The target was bacterial D-3-phosphoglycerate dehydrogenase.

Target sequence: MVKVSLQKDKIKFLLLEGVHQSAVDNLKAAGYTNIEYHKSALSDEELKEAIKDARFVGIRSRTHLTEEIFAAAEKLVAVGCFCIGTNQVDLDAAAKRGIPVFNAPFSNTRSVAEMVLGQLLLLLRRIPEANMQAHRGIWEKQAKGCFEARGKRLGIVGYGHIGTQLGILAEGIGMNVFFYDIENKLPLGNATQVRSLTELLNMSDVVSLHVPETPSTKNMFAKEQFDRMKPGSIFINASRGTVVDIPSLAEALESKHLSGAAVDVFPSEPAANNDPNDPFISELIKFDNVILTPHIWGLD

Starting minibinder: HKRRRLMKILITYRVGGFQAELVFAVEADDDDEDDVEAFFERIAKERKEEHGKEIVAFMIRDGIVEIEITVERL

Modelled complex:
Amino acid sequence: MVKVSLQKDKIKFLLLEGVHQSAVDNLKAAGYTNIEYHKSALSDEELKEAIKDARFVGIRSRTHLTEEIFAAAEKLVAVGCFCIGTNQVDLDAAAKRGIPVFNAPFSNTRSVAEMVLGQLLLLLRRIPEANMQAHRGIWEKQAKGCFEARGKRLGIVGYGHIGTQLGILAEGIGMNVFFYDIENKLPLGNATQVRSLTELLNMSDVVSLHVPETPSTKNMFAKEQFDRMKPGSIFINASRGTVVDIPSLAEALESKHLSGAAVDVFPSEPAANNDPNDPFISELIKFDNVILTPHIWGLD
Amino acid sequence: HKRRRLMKILITYRVGGFQAELVFAVEADDDDEDDVEAFFERIAKERKEEHGKEIVAFMIRDGIVEIEITVERL
């Protein structure tokens, strides 16, 4: 029992709208047992009463935390929004009382990692081409250039929240994981940090980008970097559109130096869905071995 | 008045994939940058010591993570 604040059994957690059982399990595993759990939102009257002695409250999108509710929540320390966004919370009311309101602006890290894994599997098996041909009634059965992921080297550029999750998932299906980061990072699993980007590119069968948008990462992948990738390797960008010089990527695909690519982010993306005056335009459209998606891998 | 005035600060909490930001005014002596930096470090330490373990337990589902709290002048 730690005596830096209230005893754990005196710290009340109010969990609304069916917050996942794993949140309850995590709290119990940490020794916090004072949990009031509801599968639904509460009425305003019920909420005012329940929140009076709560130190922490977990909500989703249906519970509204108004100024009136914050005024009743005299012991409240923090709010967790287990959904995308905080529109349901009066942030000014919270800030006046020094109450942080958490959301998950990085809640899609697992979703992006899962999509990268899925895309590399599809590309290794040349599914984009085969799928397109079969939809047009063309039956071309072949295994040339198709590989299992097992034993292949995955090169991760940027070993942050998404890169670390991707590395664990890829290792789970039998890939050998290597990463490059400008900072020394603690490898998870059996991943290996390499000392330079060039080393990573020379050794990897699949390269995936997970770097932030900064002046130093703008056009980080241009002709020189693509030339250093192994012949027949696969390129994946779900990080930022400005990291990649698209003409250079297109050249590498045209020459067949790269066997395929998946790109979910672009330097110039349409502002609205299905606007005929602002269509999606990219040099990558002509490549049947490239998966192009409209910035959707970061889900929810 | 000149030595002690309200300054706007931004406190950023990061824990796993979750983030929170607070902006509010505090009374501080802002005529020595080292004193201001030490004040910000004290605020961050106090917020971490008071609530850090509970926030981590509340917000994190997997893995071993620490809460990071930073304070900066707006």

All structures and changes in binding described here were computed, not measured.

The first variant combined F18I and A20I in the binder's second strand. Phe18 had rested against target Phe82, Phe102, Asn103 and Ala104, and Ala20 against target Pro100, Val101 and Phe102. Predicted affinity declined steeply from that of the parent sequence, meaning the best design so far. No reliable pose emerged, so contacts could not explain the loss.

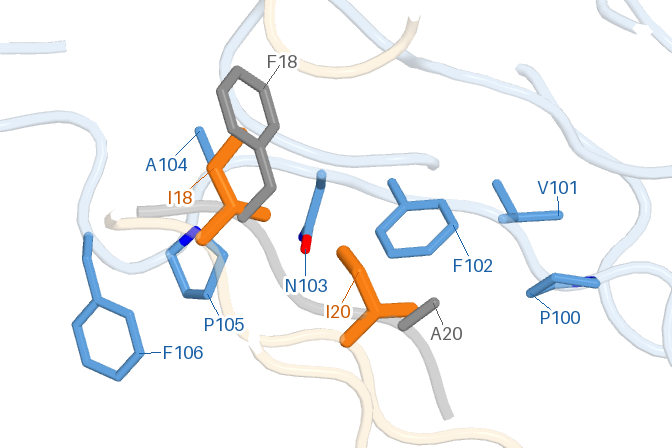
F18I and A20I on the parent's pose near target Pro100 through Phe106, with old side chains gray, new ones orange and target residues blue. Throughout, dashed lines are the polar contacts of just the one model drawn; a bond that most other predictions lack is treated as absent in the text.

Y13V and A57L replaced Tyr13, which lay on target Pro100 and Phe102 from the first strand, and Ala57, which met target Tyr32 from the second helix. The pair amounted to a major downgrade in predicted binding. The binder could not be placed with confidence; losing the ring or crowding the helix face may have been responsible.

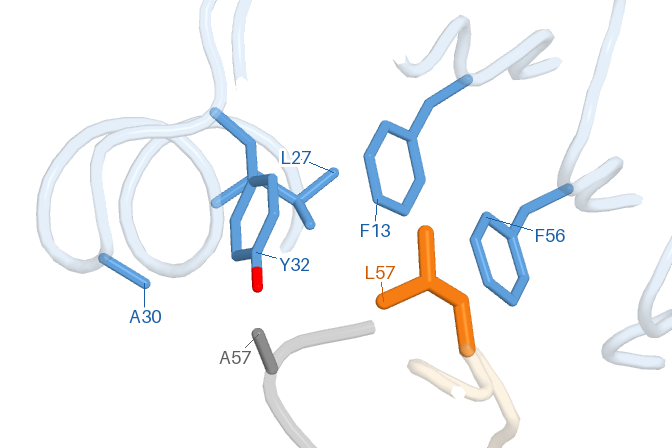
A57L on the parent's pose, near target Leu27, Ala30 and Tyr32.

V23L in the second strand and E49M in the second helix changed residues with no consistent target contact. Here the substitutions sharply lowered predicted binding. The model gave no dependable pose, and the contacts offered no explanation.

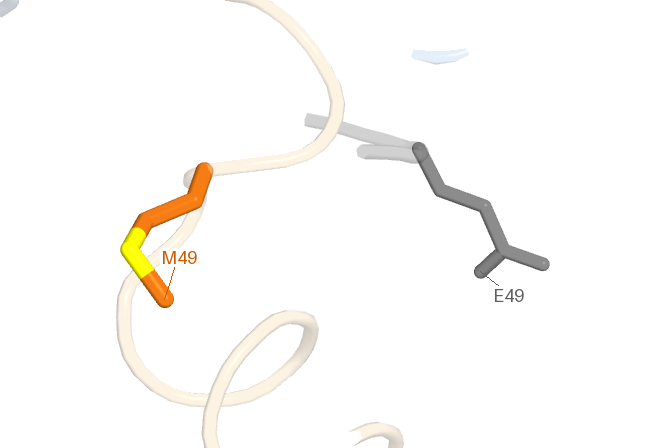
E49M on the parent's pose, with no target residue close enough to draw.

R61G and I64S altered the loop after the second helix. Arg61 had hydrogen-bonded to target Ser22 and, through its backbone, to target Asn26, while Ile64 had no lasting contact. Predicted affinity improved greatly, and both substitutions entered the parent sequence. Gly61 only grazed target Asn26, Ser64 made no regular contact, and binder Glu54 and Ile60 lost hydrogen bonds. The contacts did not explain the gain, though the loop may have become less strained.

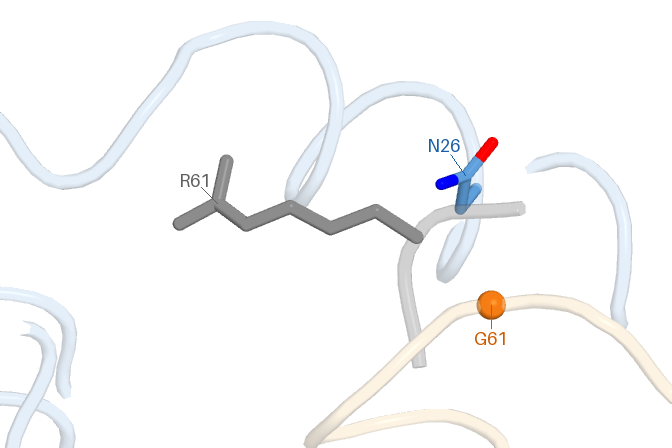
R61G beside target Asn26, with the old binder laid onto the new pose.

M59L changed a second-helix methionine that touched target Gly80, Phe82 and Phe102. This was an upgrade to modelled binding and was carried forward. Leu59 kept only the Phe102 contact, while binder Arg47 gained a hydrogen bond to the backbone of target Gly98. Leucine, being less flexible, may have cost less to immobilize against the ring.

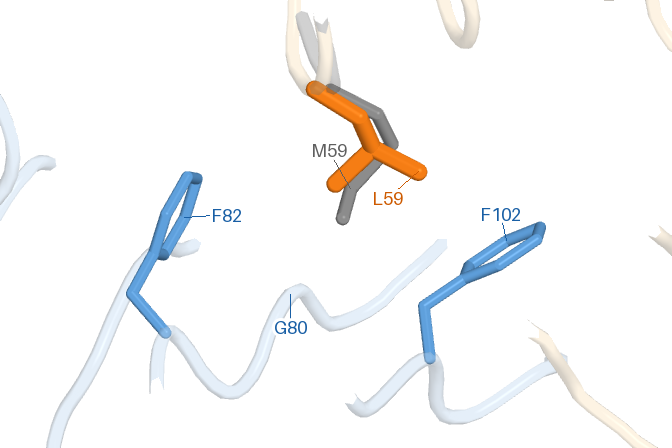
M59L near target Gly80, Phe82 and Phe102.

A20L and L59W enlarged Ala20, which lay along target Pro100 to Phe102, and Leu59, which also met Phe102. Together they lowered expected binding severely. No trustworthy pose remained, but overcrowding around target Phe102 was a plausible cause.

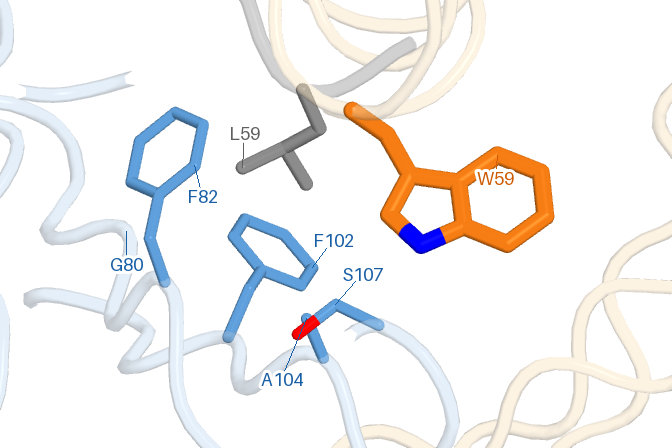
L59W near target Phe82, Phe102 and Ala104.

E54M and F58A both fell in the second helix. Glu54 had leaned on target Ile11, Tyr32 and Phe56, and Phe58 had occupied a hydrophobic pocket lined by target Phe13, Leu15, Phe56, Val57, Gly58, Gly80 and Phe82. Computed affinity showed no real departure from the parent sequence, which was retained. Ala58 reached only target Phe13 and Phe56, whereas Met54 spread across target Phe13, Tyr32, Phe56 and Val77. Its nonpolar packing may have offset the missing ring.

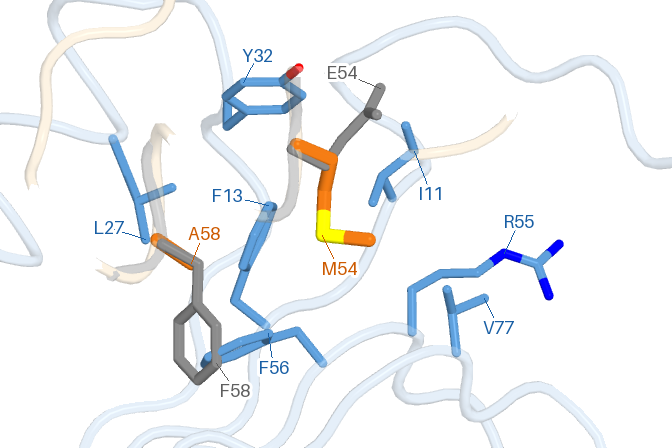
E54M and F58A near target Phe13, Tyr32 and Phe56, with the old binder laid onto the new pose.

F24V and L59H replaced second-strand Phe24, which covered target Gly98, and Leu59, next to target Phe102. The result was a downgrade to predicted binding. Val24 just brushed target Ala95, and His59 still met Phe102. A polar imidazole may have suited that nonpolar surface poorly, though the two effects could not be separated.

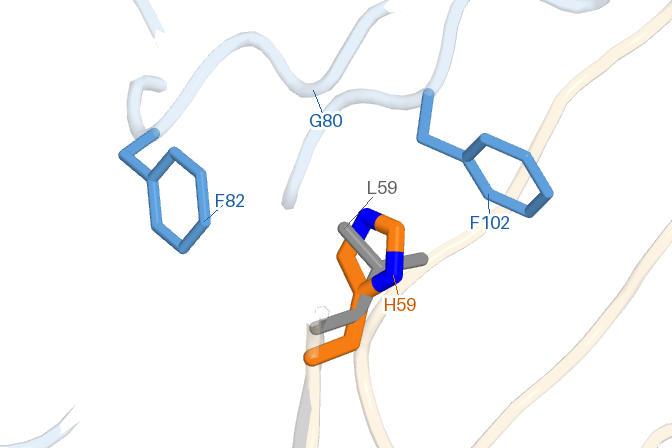
L59H beside target Gly80, Phe82 and Phe102.

G17E and F24I changed a loop glycine that skimmed target Asn103, Ala104 and Pro105, and the phenylalanine over target Gly98. Here the pair raised predicted binding, and both joined the parent sequence. Glu17 reached target Ser107, Ile24 lightly touched target Ala95 and Gly98, and the backbone of binder Ile60 regained its hydrogen bond to target Asn26. The loop's added reach may have helped, but neither substitution was tested alone.

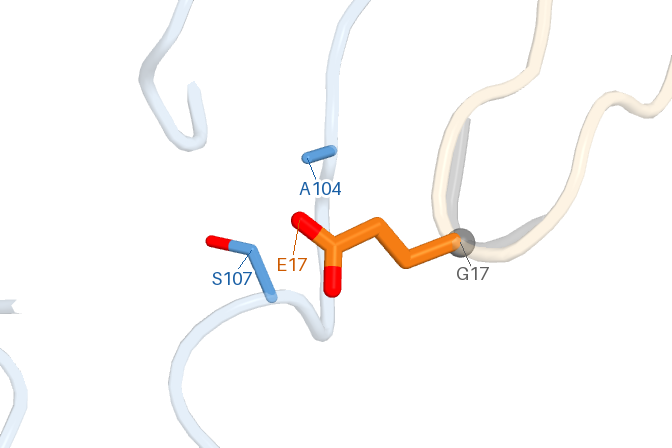
G17E beside target Ala104 and Ser107.

E54K reversed the charge lying against target Ile11, Tyr32 and Phe56, while L59I reshaped the side chain on target Phe102. Modelled affinity fell far below that of the parent sequence. Lys54 kept the same neighbours and Ile59 added target Phe82, so lost contacts were not the explanation. The positive charge, or beta-branching within a helix, may have been costly.

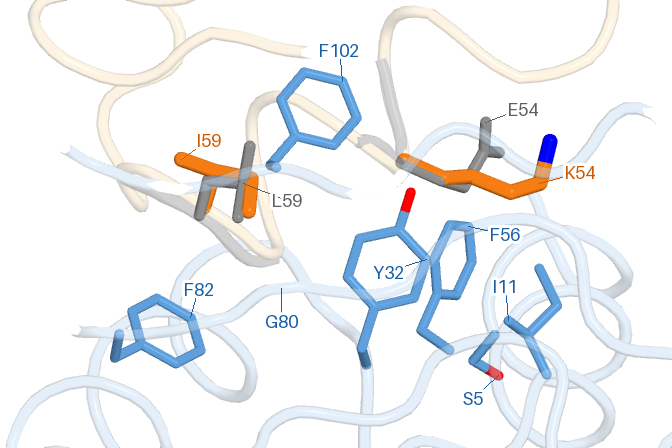
E54K and L59I near target Ile11, Tyr32, Phe56, Phe82 and Phe102.

R47L and F58N replaced the second-helix arginine bonded to target Gly98 and the phenylalanine in the pocket. They amounted to a large downgrade in expected binding. Leu47 had no stable contact, and Asn58 touched only target Phe13 and Phe56. Losing a hydrogen bond and placing an amide among aromatic rings could both have contributed.

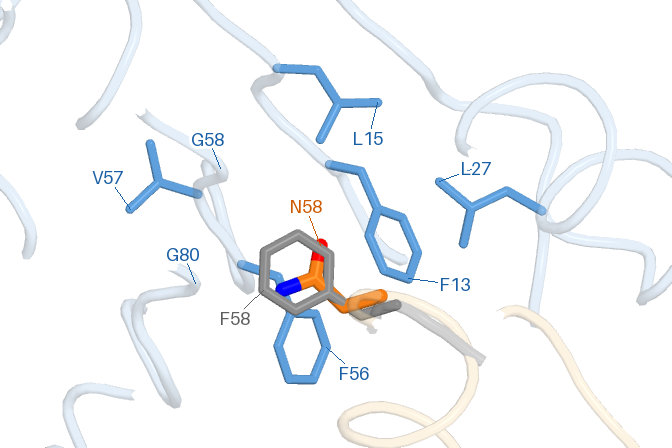
F58N among target Phe13, Leu15, Phe56 and Gly80.

Y13G removed the side chain lying on target Pro100 and Phe102. Here a single substitution lowered predicted binding sharply. Gly13 scarcely reached Phe102, binder Leu22 left target Ile99, and the hydrogen bond from binder Arg47 disappeared. The tyrosine probably both covered this patch and supported its neighbours, and glycine may also have loosened the strand.

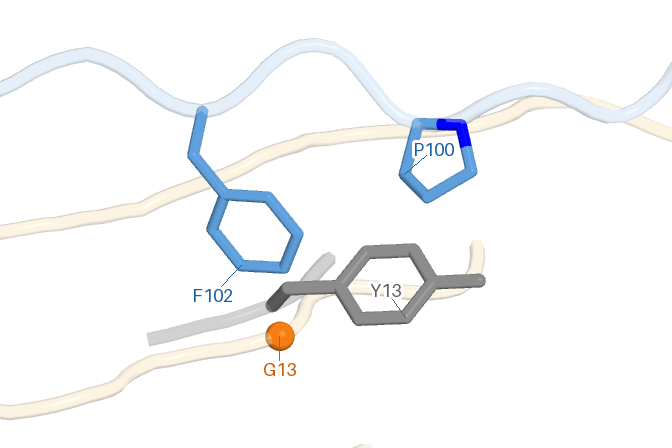
Y13G beside target Pro100 and Phe102.

Q19S and F58S replaced the pocket phenylalanine and second-strand Gln19, which touched target Pro105 and paired with the backbone of target Asn103. Predicted affinity declined from the parent sequence. Ser19 preserved the backbone hydrogen bond but lost Pro105, and Ser58 met only target Phe13 and Phe56. The pocket was probably underfilled, with no Met54 on the binder to compensate.

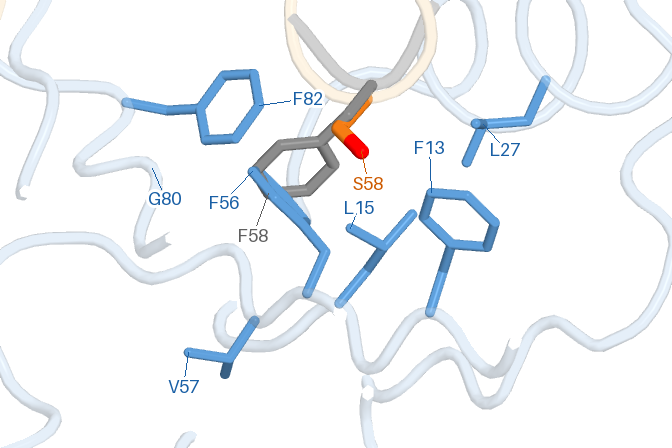
F58S among target Phe13, Leu15, Phe56 and Phe82.

F18V shortened the residue lying on target Phe82 and Phe102 to Ala104, while F58Y added a hydroxyl to the ring in the pocket. This was a downgrade to computed binding. Tyr58 hydrogen-bonded to the backbones of target Val57 and Gly80, but Val18 kept only Phe102 and Ala104, and binder Gln19 lost its pairing with target Asn103. The new bonds perhaps failed to repay the burial of a hydroxyl and a looser strand.

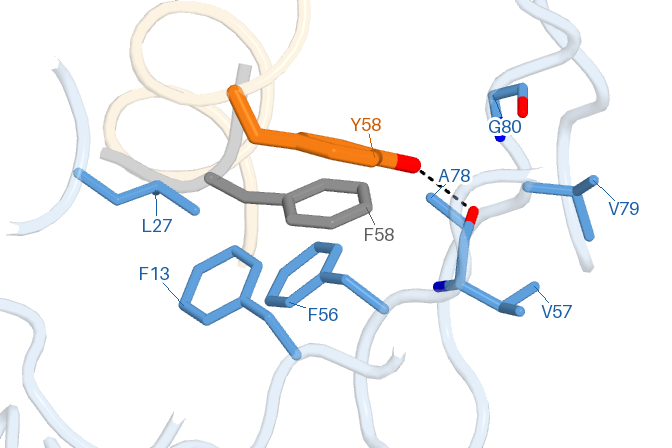
F58Y near target Phe56, Val57 and Gly80.

A20F and I55W put aromatic rings in place of Ala20, beside target Pro100 to Phe102, and second-helix Ile55, against target Phe56 and Phe102. Here the substitutions greatly lowered modelled binding. Phe20 kept the alanine's neighbours and Trp55 settled on Pro100 and Phe102, both of which binder Tyr13 lost. The new rings appeared to have displaced the tyrosine.

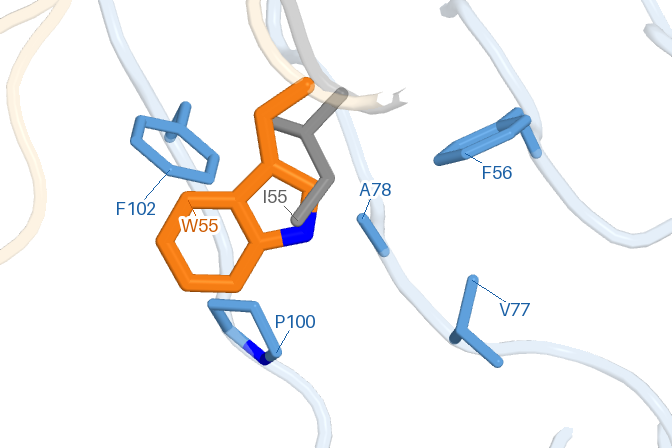
I55W near target Phe56, Pro100 and Phe102.

H51F and F58K changed the second-helix histidine on target Val77 and the pocket phenylalanine. Predicted affinity declined steeply from the parent sequence. The binder shifted, with Phe51 on target Val77, Ala78 and Pro100, and Lys58 out against target Leu27 and Ala30. The cost of burying a charge probably kept the lysine from the pocket.

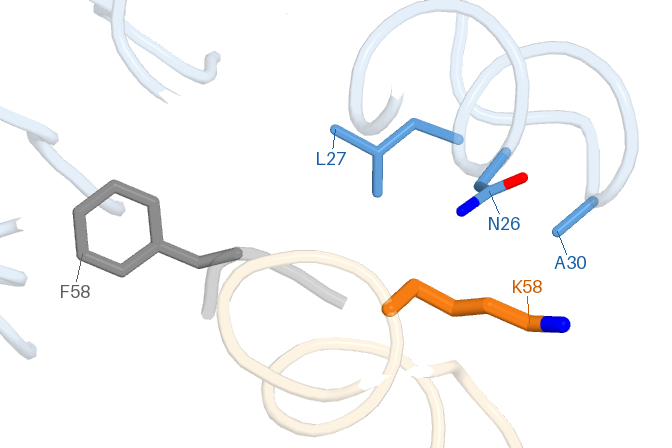
F58K near target Asn26, Leu27 and Ala30, with the old binder laid onto the new pose.

The best design overall carried G17E, F24I, M59L, R61G and I64S. It had a confidently modelled interface and was predicted to bind far better than the start.

Final sequence: HKRRRLMKILITYRVGEFQAELVIAVEADDDDEDDVEAFFERIAKERKEEHGKEIVAFLIGDGSVEIEITVERL

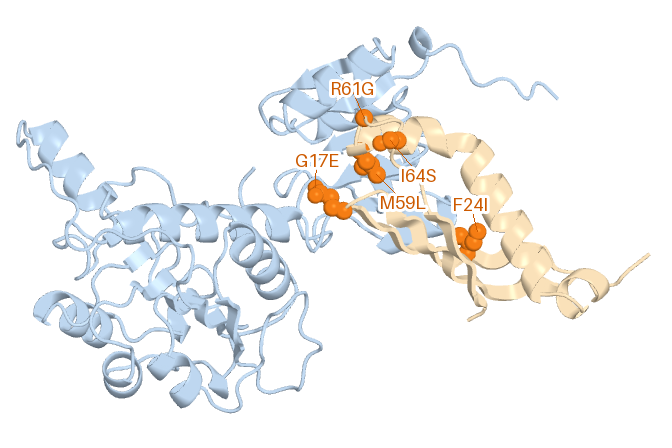
The final complex, with the target pale blue, the binder pale orange and the substituted side chains as orange spheres.

The predictions favored a binder that covered the nonpolar surface around target Pro100 and Phe102 with aromatic Tyr13 and Phe18, small Ala20, and medium aliphatic Ile55 and Leu59, while Gln19 paired with the backbone of target Asn103. Tyr13 and Leu59 had the clearest support, coming from single substitutions. The pocket by target Phe13 and Phe56 suited phenylalanine at binder position 58, although alanine was tolerated alongside Met54. Gly61 with Ser64, and Glu17 with Ile24, were favored as pairs in the binder.

On the less certain evidence of paired substitutions, the predictions argued against larger residues at binder position 20, tryptophan at 55 or 59, histidine or isoleucine at 59, lysine at 54, and polar or charged side chains at 58.